Sequential mutations of a nanobody against UDP-glucose 4-epimerase

The target was bacterial UDP-glucose 4-epimerase, possibly a single domain of it.

Target sequence: MASRGSVIPLWIDQIKSGKPITITDPNMTRFMMTLDDAVDLVLYAFEHGVNGDLFVQKAPAATLEVLAESLKELYRTDTEVKVIGTRHGEKLYETLVTREEMFRSEDMGEYFRVPADARDLNYDKFFVEGQEDISKVEDYHSHNTHRLDKEEMKQLLLKLPEVREDVLK

Starting nanobody, numbered sequentially along the chain: QVQLVETGGGLVQPGGSLRLSCTASGFTFSTRFMTWYRQAPGKQRELVAVIDENGDPINYTDSVRGRFTISRDNTKNMVYLQMNSLKPEDTAVYYCNVLPRPSWGQGTQVTVSS

Predicted complex (target, then binder):
């Protein structure tokens, strides 16, 4: 969520410098995952997986517009938001699990488990168990998951130590 | 499976007090922020209060600041909302959550009426 190279540290620096927040596209979405979520995913995969399994945490997403508005409200700023447009090849959303992977995946409640090799173990089993045609299955991506509203996004941003310190004094 | 069960709502006169409780299970409670939200009839759900993993309140919506107190007990996996000096505009269904979850509990109804 606030790793180096992400928009959140960039936008915080822009706010503190009195500069406009630059966004590529206000409708672009990104998954919002915390460090605690990443640790829980690793522990879950270690406890429940076999070698070669991929575990994907189900996570919410936000538009860049909601993310920017939430950050502005937390920092109590009215700075401008400048839309700078997308670059060639930029996607409006992130895909975590492709349609093909979703077809063979197991829903574990809070996680998807994607087996390492469907040909050897799971493809025929899933087909026999009445799995639907792959054409009816969608990617798991940031446009088709739970969408955070502004108030939810503000709460999530307060989990970041820098944001808490800046905003709560 | 994440479960959040809210209790403690009821009918109360203006100026009265209520204490809401939320029992949480299905996730690592002690490392997570907990929240209270409310939703009045015909309105959008709004954030009421936030508490960090250490039991320190982080934020209250302005309309409840000074009247409501959020707290938690990590040994019981519980979060509380102490509501004092209740007003008719506090009438709502109250929900707790471990943000961000797409599902919500049933909530607990708080009605402030003379």
């Amino acid at each position: 969520m606030a790793s180096r190279g992400s928009v959140i540290p960039l936008w915080i620096d822009q706010i503190k410098s009195g500069k406009p927040i630059t966004i590529t596209d206000p409708n672009m979405t990104r998954f919002m995952m915390t460090l605690d979520d990443a640790v829980d995913l690793v522990l879950y995969a270690f406890e429940h997986g076999v070698n070669g399994d991929l575990f994907v945490q189900k996570a919410p997403a936000a538009t860049l517009e909601v993310l920017a508005e939430s950050l502005k409200e937390l920092y109590r700023t009215d700075t401008e938001v400048k839309v700078i447009g997308t670059r060639h090849g930029e996607k409006l959303y992130e895909t975590l699990v492709t349609r093909e992977e979703m077809f063979r995946s197991e829903d574990m409640g809070e996680y998807f488990r994607v087996p390492a090799d469907a040909r050897d173990l799971n493809y025929d089993k899933f087909f026999v168990e009445g799995q639907e045609d792959i054409s009816k299955v969608e990617d798991y991506h940031s446009h088709n998951t739970h969408r955070l509203d502004k108030e939810e996004m503000k709460q999530l941003l307060l989990k970041l130590p820098e944001v808490r310190e800046d905003v709560l004094k | 499976q994440v479960q959040l069960v809210e209790t403690g709502g009821g009918l109360v006169q203006p100026g009265g007090s209520l204490r809401l409780s939320c029992t949480a299970s299905g996730f690592t409670f002690s490392t997570r922020f907990m929240t209270w939200y409310r939703q009045a009839p015909g309105k959008q759900r709004e954030l009421v209060a936030v508490i960090d993993e250490n039991g320190d309140p982080i934020n209250y919506t302005d309309s409840v600041r000074g009247r409501f107190t959020i707290s938690r007990d990590n040994t019981k996996n519980m979060v509380y909302l102490q509501m004092n000096s209740l007003k008719p505009e506090d009438t709502a269904v109250y929900y707790c959550n471990v943000l961000p979850r797409p599902s919500w509990g049933q909530g607990t109804q708080v009605t402030v009426s003379s």

Every statement about binding below was inferred from computed structures; nothing was measured.

1. Thr28Phe + Val50Arg was the first mutant, made in the starting design, which served as the first working design. According to the prediction, it bound the target worse than the working design, which was retained. Thr28 lies in CDR1 and Val50 in CDR2. The mutations introduced a large aromatic ring and a positive charge, respectively. Neither design had a reliably modelled binding arrangement, so no contacts were available to explain the result.

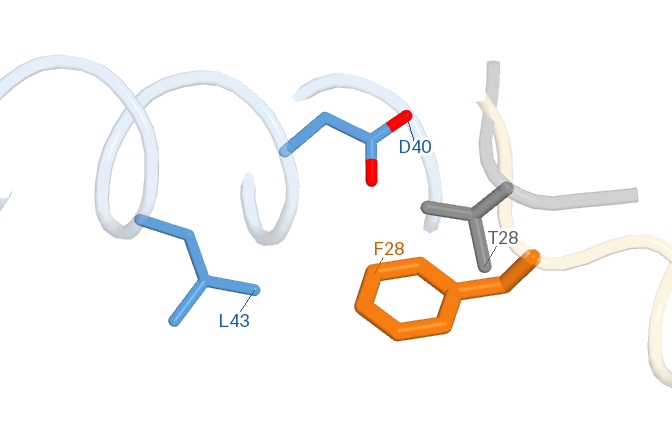
Close-up of Thr28Phe, with the old side chain in gray, the new one in orange, and target residues Asp40 and Leu43 in blue. These views use one predicted model apiece and draw its polar contacts as dashes; some don't hold up in repeat predictions, and the text doesn't count them.

2. Phe33Tyr + Ile58Glu combined a CDR1 mutation with one in CDR2. In terms of binding the target, it presumably made the binder inferior to the working design, which stayed unchanged. Tyrosine kept the aromatic ring of Phe33 but added a hydroxyl group, whereas glutamate replaced a greasy side chain with a negatively charged one. The placement of both designs on the target remained uncertain, and the loss could not be assigned to either mutation.

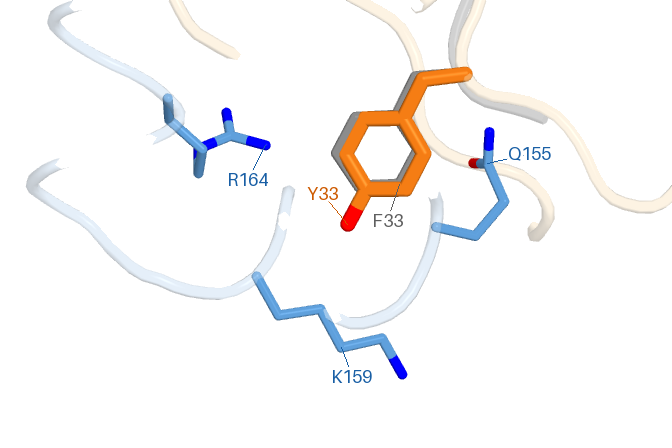
Close-up of Phe33Tyr, with the old binder laid onto the new pose and target residues Gln155, Lys159 and Arg164 drawn.

3. Thr31Asn + Arg101Phe + Pro102Phe altered one CDR1 residue and two neighbors in CDR3. Swapped into the working design, these changes were predicted to impair binding to the target, and they were not carried forward. The CDR3 mutations exchanged a positive charge and a compact, rigid proline for two aromatic rings. Without a dependable pose before or after, the contacts offered no explanation.

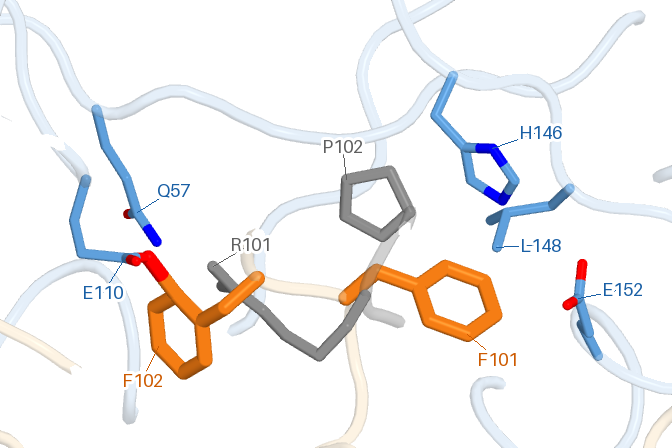
Close-up of Arg101Phe and Pro102Phe, with target residues Gln57, Glu110, His146, Leu148 and Glu152 drawn.

4. Phe33Val + Leu99Pro + Pro100Ser removed the aromatic ring at position 33 in CDR1 and moved the proline in CDR3 by one position. The mutant was predicted to lose affinity for the target, so the working design was kept. Proline restricts the backbone and serine frees it, so the loop may have changed shape. That remained a guess, because neither design could be placed on the target with confidence.

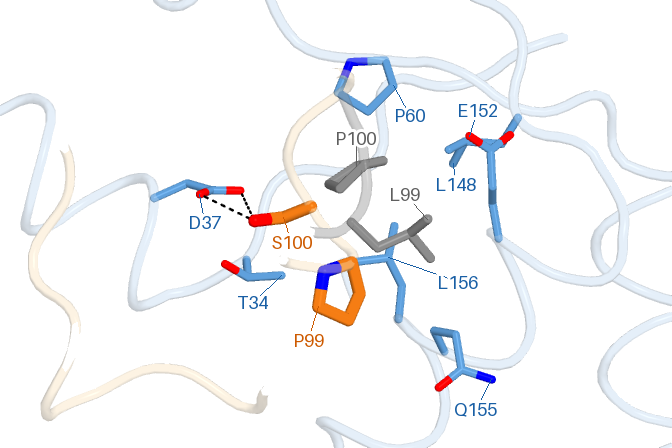
Close-up of Leu99Pro and Pro100Ser, with target residues Thr34, Asp37, Pro60, Leu148, Glu152, Gln155 and Leu156 drawn.

5. Thr28Ser + Arg101Gln + Pro102Gly was the next mutant assessed, and its predicted binding to the target was weaker than that of the working design, which again stood. Thr28Ser was a small, conservative mutation in CDR1. In CDR3, glutamine kept polarity at position 101 but lost the positive charge, while glycine removed the proline ring at position 102. No trustworthy contacts were available for either design, so the separate effects remained unknown.

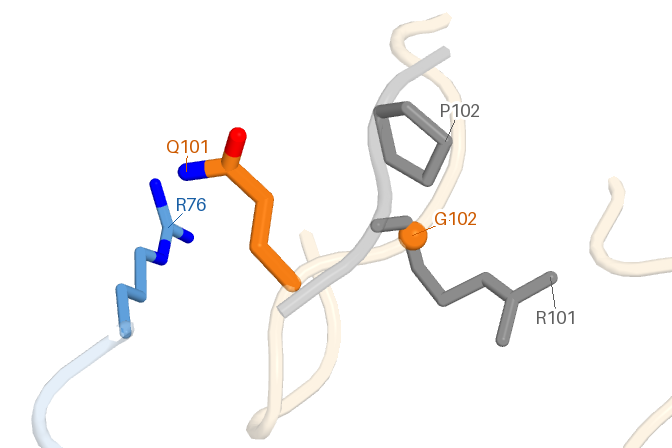
Close-up of Arg101Gln and Pro102Gly, with the old binder laid onto the new pose and target residue Arg76 drawn.

6. Phe33Ser + Pro100Val + Arg101Lys was, according to the prediction, a worse binder of the target than the working design, and it was set aside. Serine replaced a large aromatic side chain in CDR1 with a small polar one. In CDR3, valine replaced the proline at position 100, and lysine preserved the positive charge at position 101. As in the preceding mutants, the modelled placement was too uncertain to say which mutation mattered.

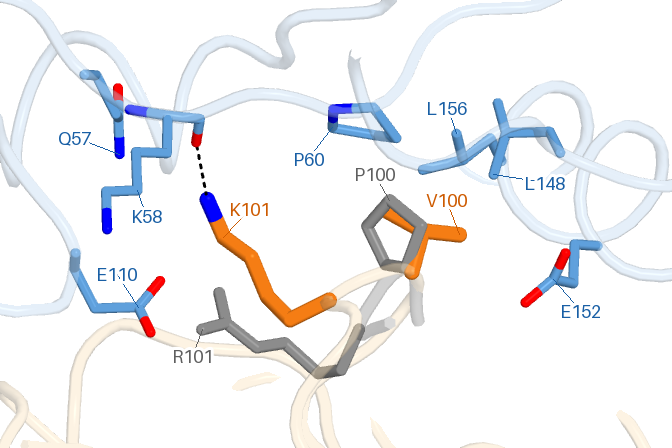
Close-up of Pro100Val and Arg101Lys, with target residues Gln57, Lys58, Pro60, Glu110, Leu148, Glu152 and Leu156 drawn.

7. Arg32Asn + Ile58Leu + Leu99His changed one residue in each CDR. In terms of binding the target, it presumably made the binder far superior to the working design, and it became the new one. A confident arrangement now appeared. Asn32 lay against target Asp36 and hydrogen-bonded to Lys159, while His99 hydrogen-bonded to Asp37 and rested on Leu156. Leu58 made only marginal contact with Leu158 and Leu168. The polar side chains at positions 32 and 99 may have helped through their hydrogen bonds, but the three contributions could not be separated.

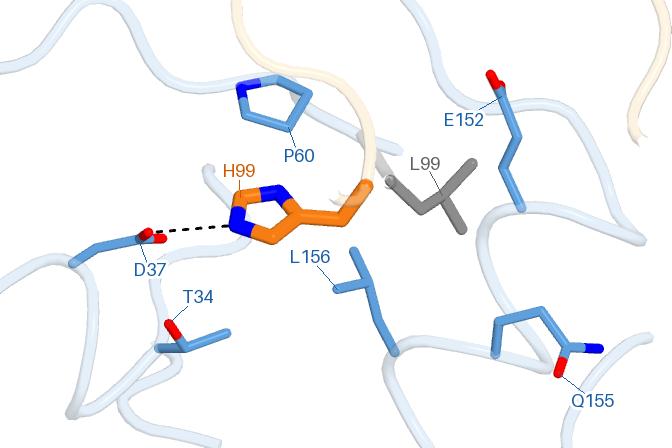
Close-up of Leu99His, with target residues Thr34, Asp37, Pro60, Glu152, Gln155 and Leu156 drawn.

8. Phe33Trp + Leu58Arg + Arg101Lys was made in this new working design. Swapped in together, the changes were predicted to impair binding to the target severely, and they were rejected. Beforehand, Phe33 had packed against target Leu158, Lys159 and Arg164, and Arg101 had formed salt bridges with Asp37, Asp40 and Glu110; Leu58 had contributed little. The confident pose was lost. The bulkier tryptophan may not have fitted where phenylalanine had, although any of the three mutations could have been responsible.

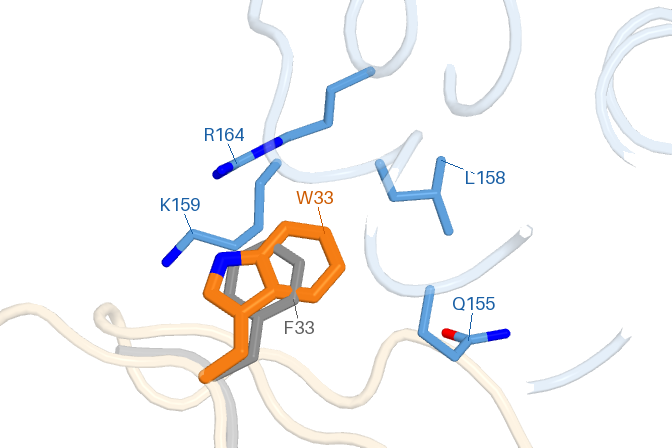
Close-up of Phe33Trp, with the variant laid onto the earlier design's pose and target residues Gln155, Leu158, Lys159 and Arg164 drawn.

9. Asn32Arg + Leu58Ile returned two positions to their starting residues, leaving His99 as the only difference from the starting design. The mutant was predicted to lose a great deal of affinity for the target, and the working design was retained. Asn32 had touched target Asp36 and hydrogen-bonded to Lys159, whereas Leu58 had made only slight contact with Leu158 and Leu168. No confident pose survived, so the contacts did not show which reversion did the damage.

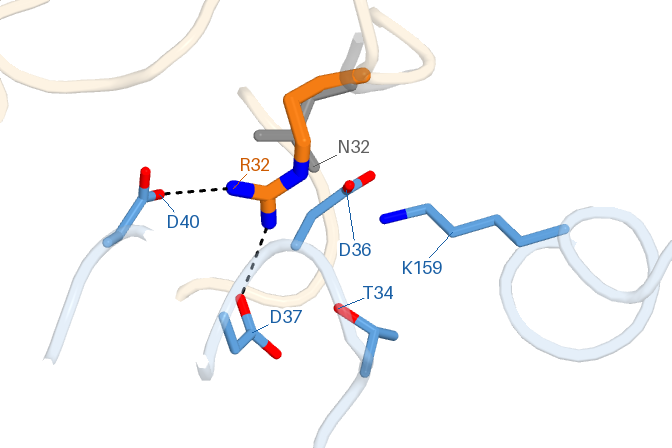
Close-up of Asn32Arg, with target residues Thr34, Asp36, Asp37, Asp40 and Lys159 drawn.

10. Thr31Asn + Asn32Lys changed two adjacent residues in CDR1, and its predicted binding to the target was far weaker than that of the working design, which remained in place. Thr31 had hydrogen-bonded to target Asp36, and its backbone had hydrogen-bonded to Lys159. Asn32 had also contacted both residues. With the mutations, the arrangement was no longer modelled reliably. Asparagine is larger than threonine and may have disturbed this close-fitting stretch, but the effect of the neighboring lysine could not be excluded.

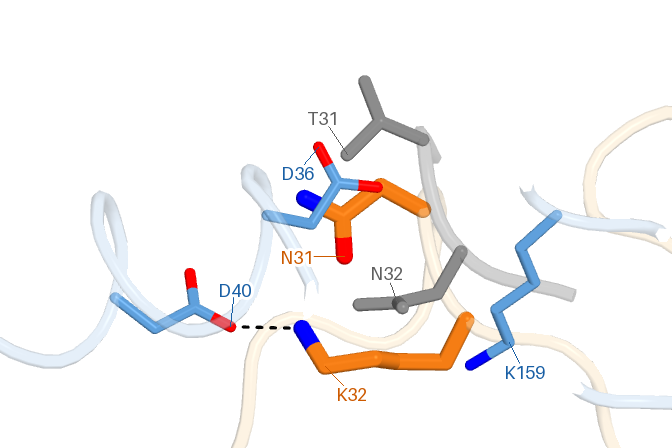
Close-up of Thr31Asn and Asn32Lys, with target residues Asp36, Asp40 and Lys159 drawn.

11. Leu58Asn + His99Leu + Pro102Tyr combined one CDR2 mutation with two in CDR3. According to the prediction, the mutant bound the target better than the working design, and it was carried forward. Leu99 gave up the hydrogen bond of His99 to target Asp37 but packed on Gln155 and Leu156. Tyr102 rested on His146, where Pro102 had touched the target's Lys58 and Glu110. Asn58 still made only light contact, now with Gln155 and Leu158. Some hydrogen bonds elsewhere were lost, including one from Asn59 to Glu151. Greasy leucine probably suited Leu156, though the gain belonged to the set.

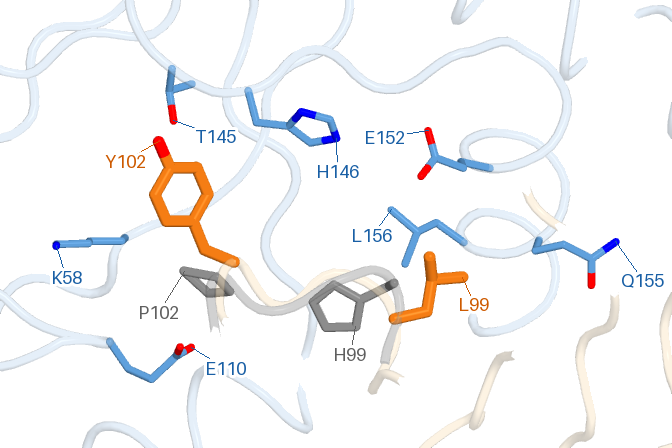
Close-up of His99Leu and Pro102Tyr, with target residues Lys58, Glu110, Thr145, His146, Glu152, Gln155 and Leu156 drawn.

12. Asn32Arg + Asn59His paired a CDR1 mutation with one in CDR2. In terms of binding the target, it presumably made the binder superior to the working design, which it replaced. Arg32 packed on target Asp36 and formed salt bridges with Asp36, Asp37 and Asp40, despite lying near the like-charged Lys159. His59 hydrogen-bonded to Glu151 and packed on it, whereas Asn59 had hardly reached it. Arg101 lost its salt bridge with Asp37. The positive charge of Arg32 among three aspartates was a likely benefit, but His59 may have shared in it.

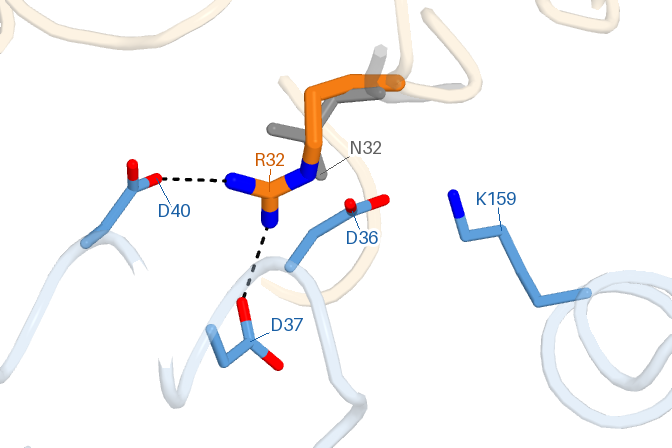
Close-up of Asn32Arg, with target residues Asp36, Asp37, Asp40 and Lys159 drawn.

13. Arg32Thr + Phe33Ala + Asn58Phe shortened two CDR1 side chains and placed an aromatic ring in CDR2. Swapped into the working design, the changes were predicted to impair binding to the target greatly, and they were discarded. The mutations removed the salt bridges of Arg32 with the three aspartates, the packing of Phe33 on target Leu158 and Lys159, and the hydrogen bond of Asn58 to Gln155. The confident pose vanished, plausibly because charge and aromatic bulk were lost together.

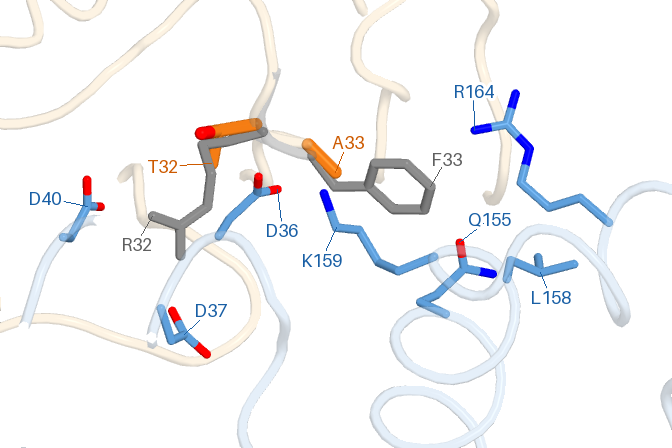
Close-up of Arg32Thr and Phe33Ala, with the variant laid onto the earlier design's pose and target residues Asp36, Asp37, Asp40, Gln155, Leu158, Lys159 and Arg164 drawn.

14. Thr31Asn + Arg32Lys + Val50Tyr was predicted to lose much of the working design's affinity for the target, and it was not adopted. Here a pose remained for comparison. Asn31 kept only faint contact with target Asp36 and Asp40, and Lys32 retained a single salt bridge, to Asp40. Tyr50 packed on Leu158 as well as on Gln155, which Val50 had already touched. Elsewhere, Arg101 lost its salt bridge with Glu110. The weakened charge pairing probably outweighed the added contacts, but the three mutations were not tested apart.

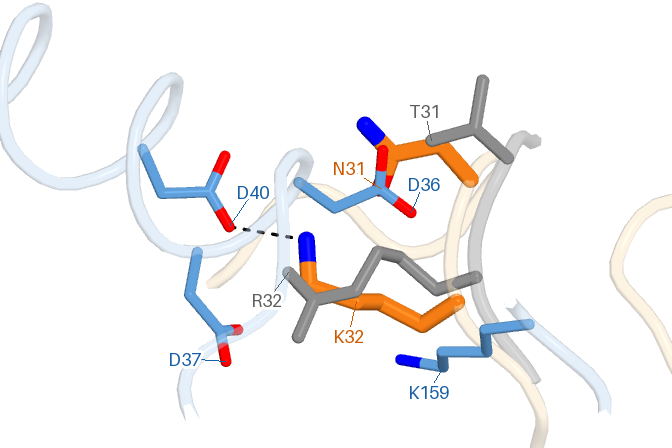
Close-up of Thr31Asn and Arg32Lys, with target residues Asp36, Asp37, Asp40 and Lys159 drawn.

15. Arg32Lys + Asn58Asp + Arg101Tyr touched all three CDRs, and its predicted binding to the target was much weaker than that of the working design, which was kept. Arg32 had paired with target Asp36, Asp37 and Asp40, Asn58 had hydrogen-bonded to Gln155, and Arg101 had packed on Glu110 and formed a salt bridge with it. None of these contacts was retained with confidence. Tyrosine carries no positive charge to pair with Glu110, which may have contributed to the loss.

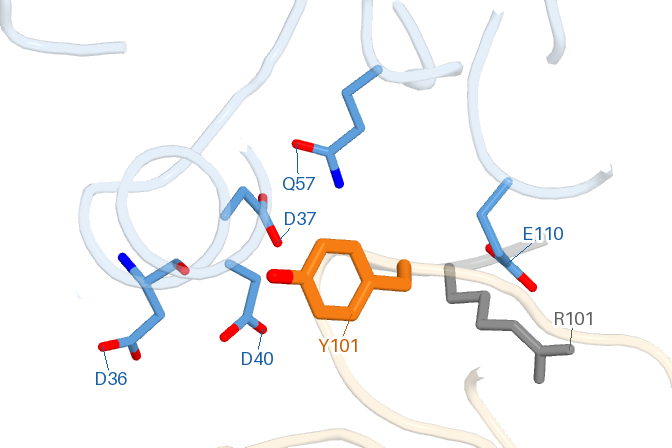
Close-up of Arg101Tyr, with the variant laid onto the earlier design's pose and target residues Asp36, Asp37, Asp40, Gln57 and Glu110 drawn.

16. Arg32Tyr + Phe33Ser + Asn58Ile was, according to the prediction, a far worse binder of the target than the working design, which was left unchanged. The mutant lacked the positive charge that had faced the three aspartates, the phenyl ring that had packed on target Leu158 and Lys159, and the polar group that had hydrogen-bonded to Gln155. No confident pose remained. Tyrosine at position 32 could not replace the charge of arginine, a probable but not isolated cause.

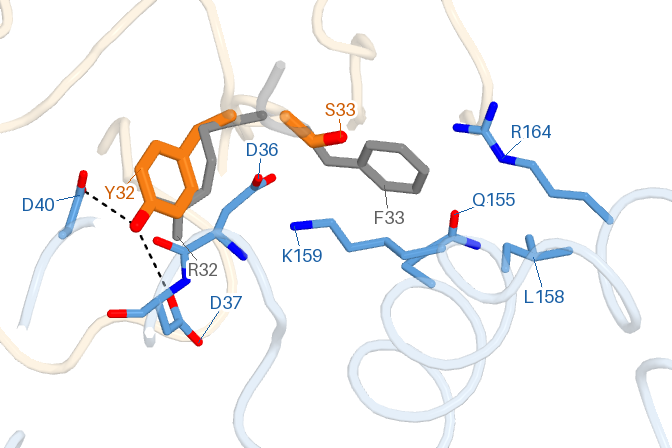
Close-up of Arg32Tyr and Phe33Ser, with target residues Asp36, Asp37, Asp40, Gln155, Leu158, Lys159 and Arg164 drawn.

17. Asn58Leu + Tyr102Pro restored residues that earlier working designs had carried in CDR2 and CDR3. In terms of binding the target, it presumably made the binder far inferior to the working design, and it was rejected. Leu58 packed on target Arg164 and Leu168 but lost the hydrogen bond of Asn58 to Gln155. Pro102 still packed on His146, as Tyr102 had. The backbone hydrogen bond of Thr31 to Lys159 and the packing of Arg101 on Glu110 also disappeared. Leucine's inability to hydrogen-bond through its side chain may explain part of the loss.

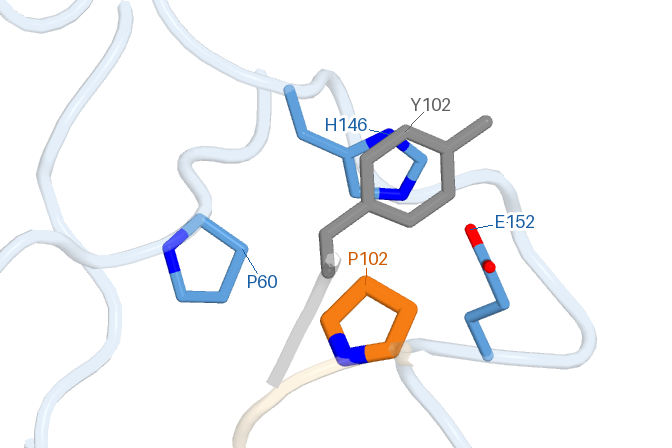
Close-up of Tyr102Pro, with target residues Pro60, His146 and Glu152 drawn.

18. Arg32His + His59Asn + Tyr102Ile again altered all three CDRs. Swapped into the working design, the changes were predicted to impair binding to the target, and they were not carried forward. His32 still packed on target Asp36 but had only a hydrogen bond to Asp40 in place of the salt bridges. Asn59 barely reached Glu151 and Gln155, and Ile102 moved from His146 to the target's Lys58. Arg101 regained a salt bridge with Asp37, which evidently did not compensate. Histidine is usually only partly charged near neutral pH, so weaker attraction to the aspartates was a plausible factor.

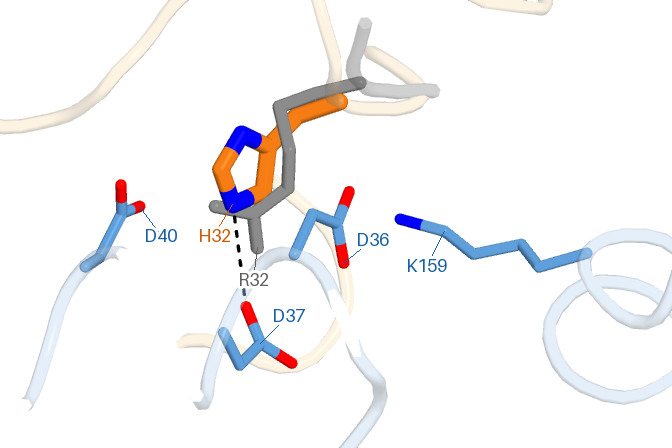
Close-up of Arg32His, with target residues Asp36, Asp37, Asp40 and Lys159 drawn.

The best design overall was the mutant from paragraph 12. It differed from the starting design by Ile58Asn + Asn59His + Pro102Tyr and was predicted to bind far better.

Final nanobody: QVQLVETGGGLVQPGGSLRLSCTASGFTFSTRFMTWYRQAPGKQRELVAVIDENGDPNHYTDSVRGRFTISRDNTKNMVYLQMNSLKPEDTAVYYCNVLPRYSWGQGTQVTVSS

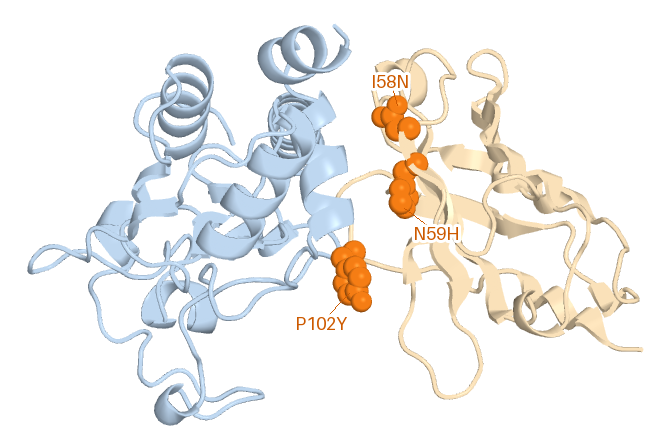
The whole final complex, with the target in pale blue, the binder in pale orange, and the side chains that differ from the start shown as orange spheres.

What the target wants from a binder

The predictions favored a binder that matched the target's acidic patches with positive charge and its greasier surface with nonpolar side chains. Because every mutant combined several mutations, these lessons concern positions in context, not isolated effects.

In CDR1, arginine at position 32 suited Asp36, Asp37 and Asp40. Asparagine served in an earlier working design, but lysine, histidine, threonine and tyrosine all appeared in losing combinations. Thr31 and Phe33 were best left alone: asparagine at position 31 and every substitute tried for Phe33, larger or smaller, accompanied a loss.

In CDR2, a neutral polar asparagine at position 58 suited Gln155, while charged or nonpolar replacements for it were not favored. Histidine at position 59 engaged Glu151 better than asparagine did. Val50 packed on Gln155, and neither arginine nor tyrosine there came with a gain.

In CDR3, leucine at position 99 suited Gln155 and Leu156, although histidine was tolerated earlier. Pro100 packed on Pro60 and Leu156, and its replacements fared poorly. Arg101 paired with Glu110; even lysine, which kept the charge, appeared only in losing mutants. Tyrosine at position 102 packed on His146 and was the favored residue there. Glu53, which formed a salt bridge with Arg164, was never varied, so its importance remained untested.

The main things to avoid were losing positive charge opposite the acidic residues, removing the aromatic ring at position 33, and disturbing several of these contacts at once.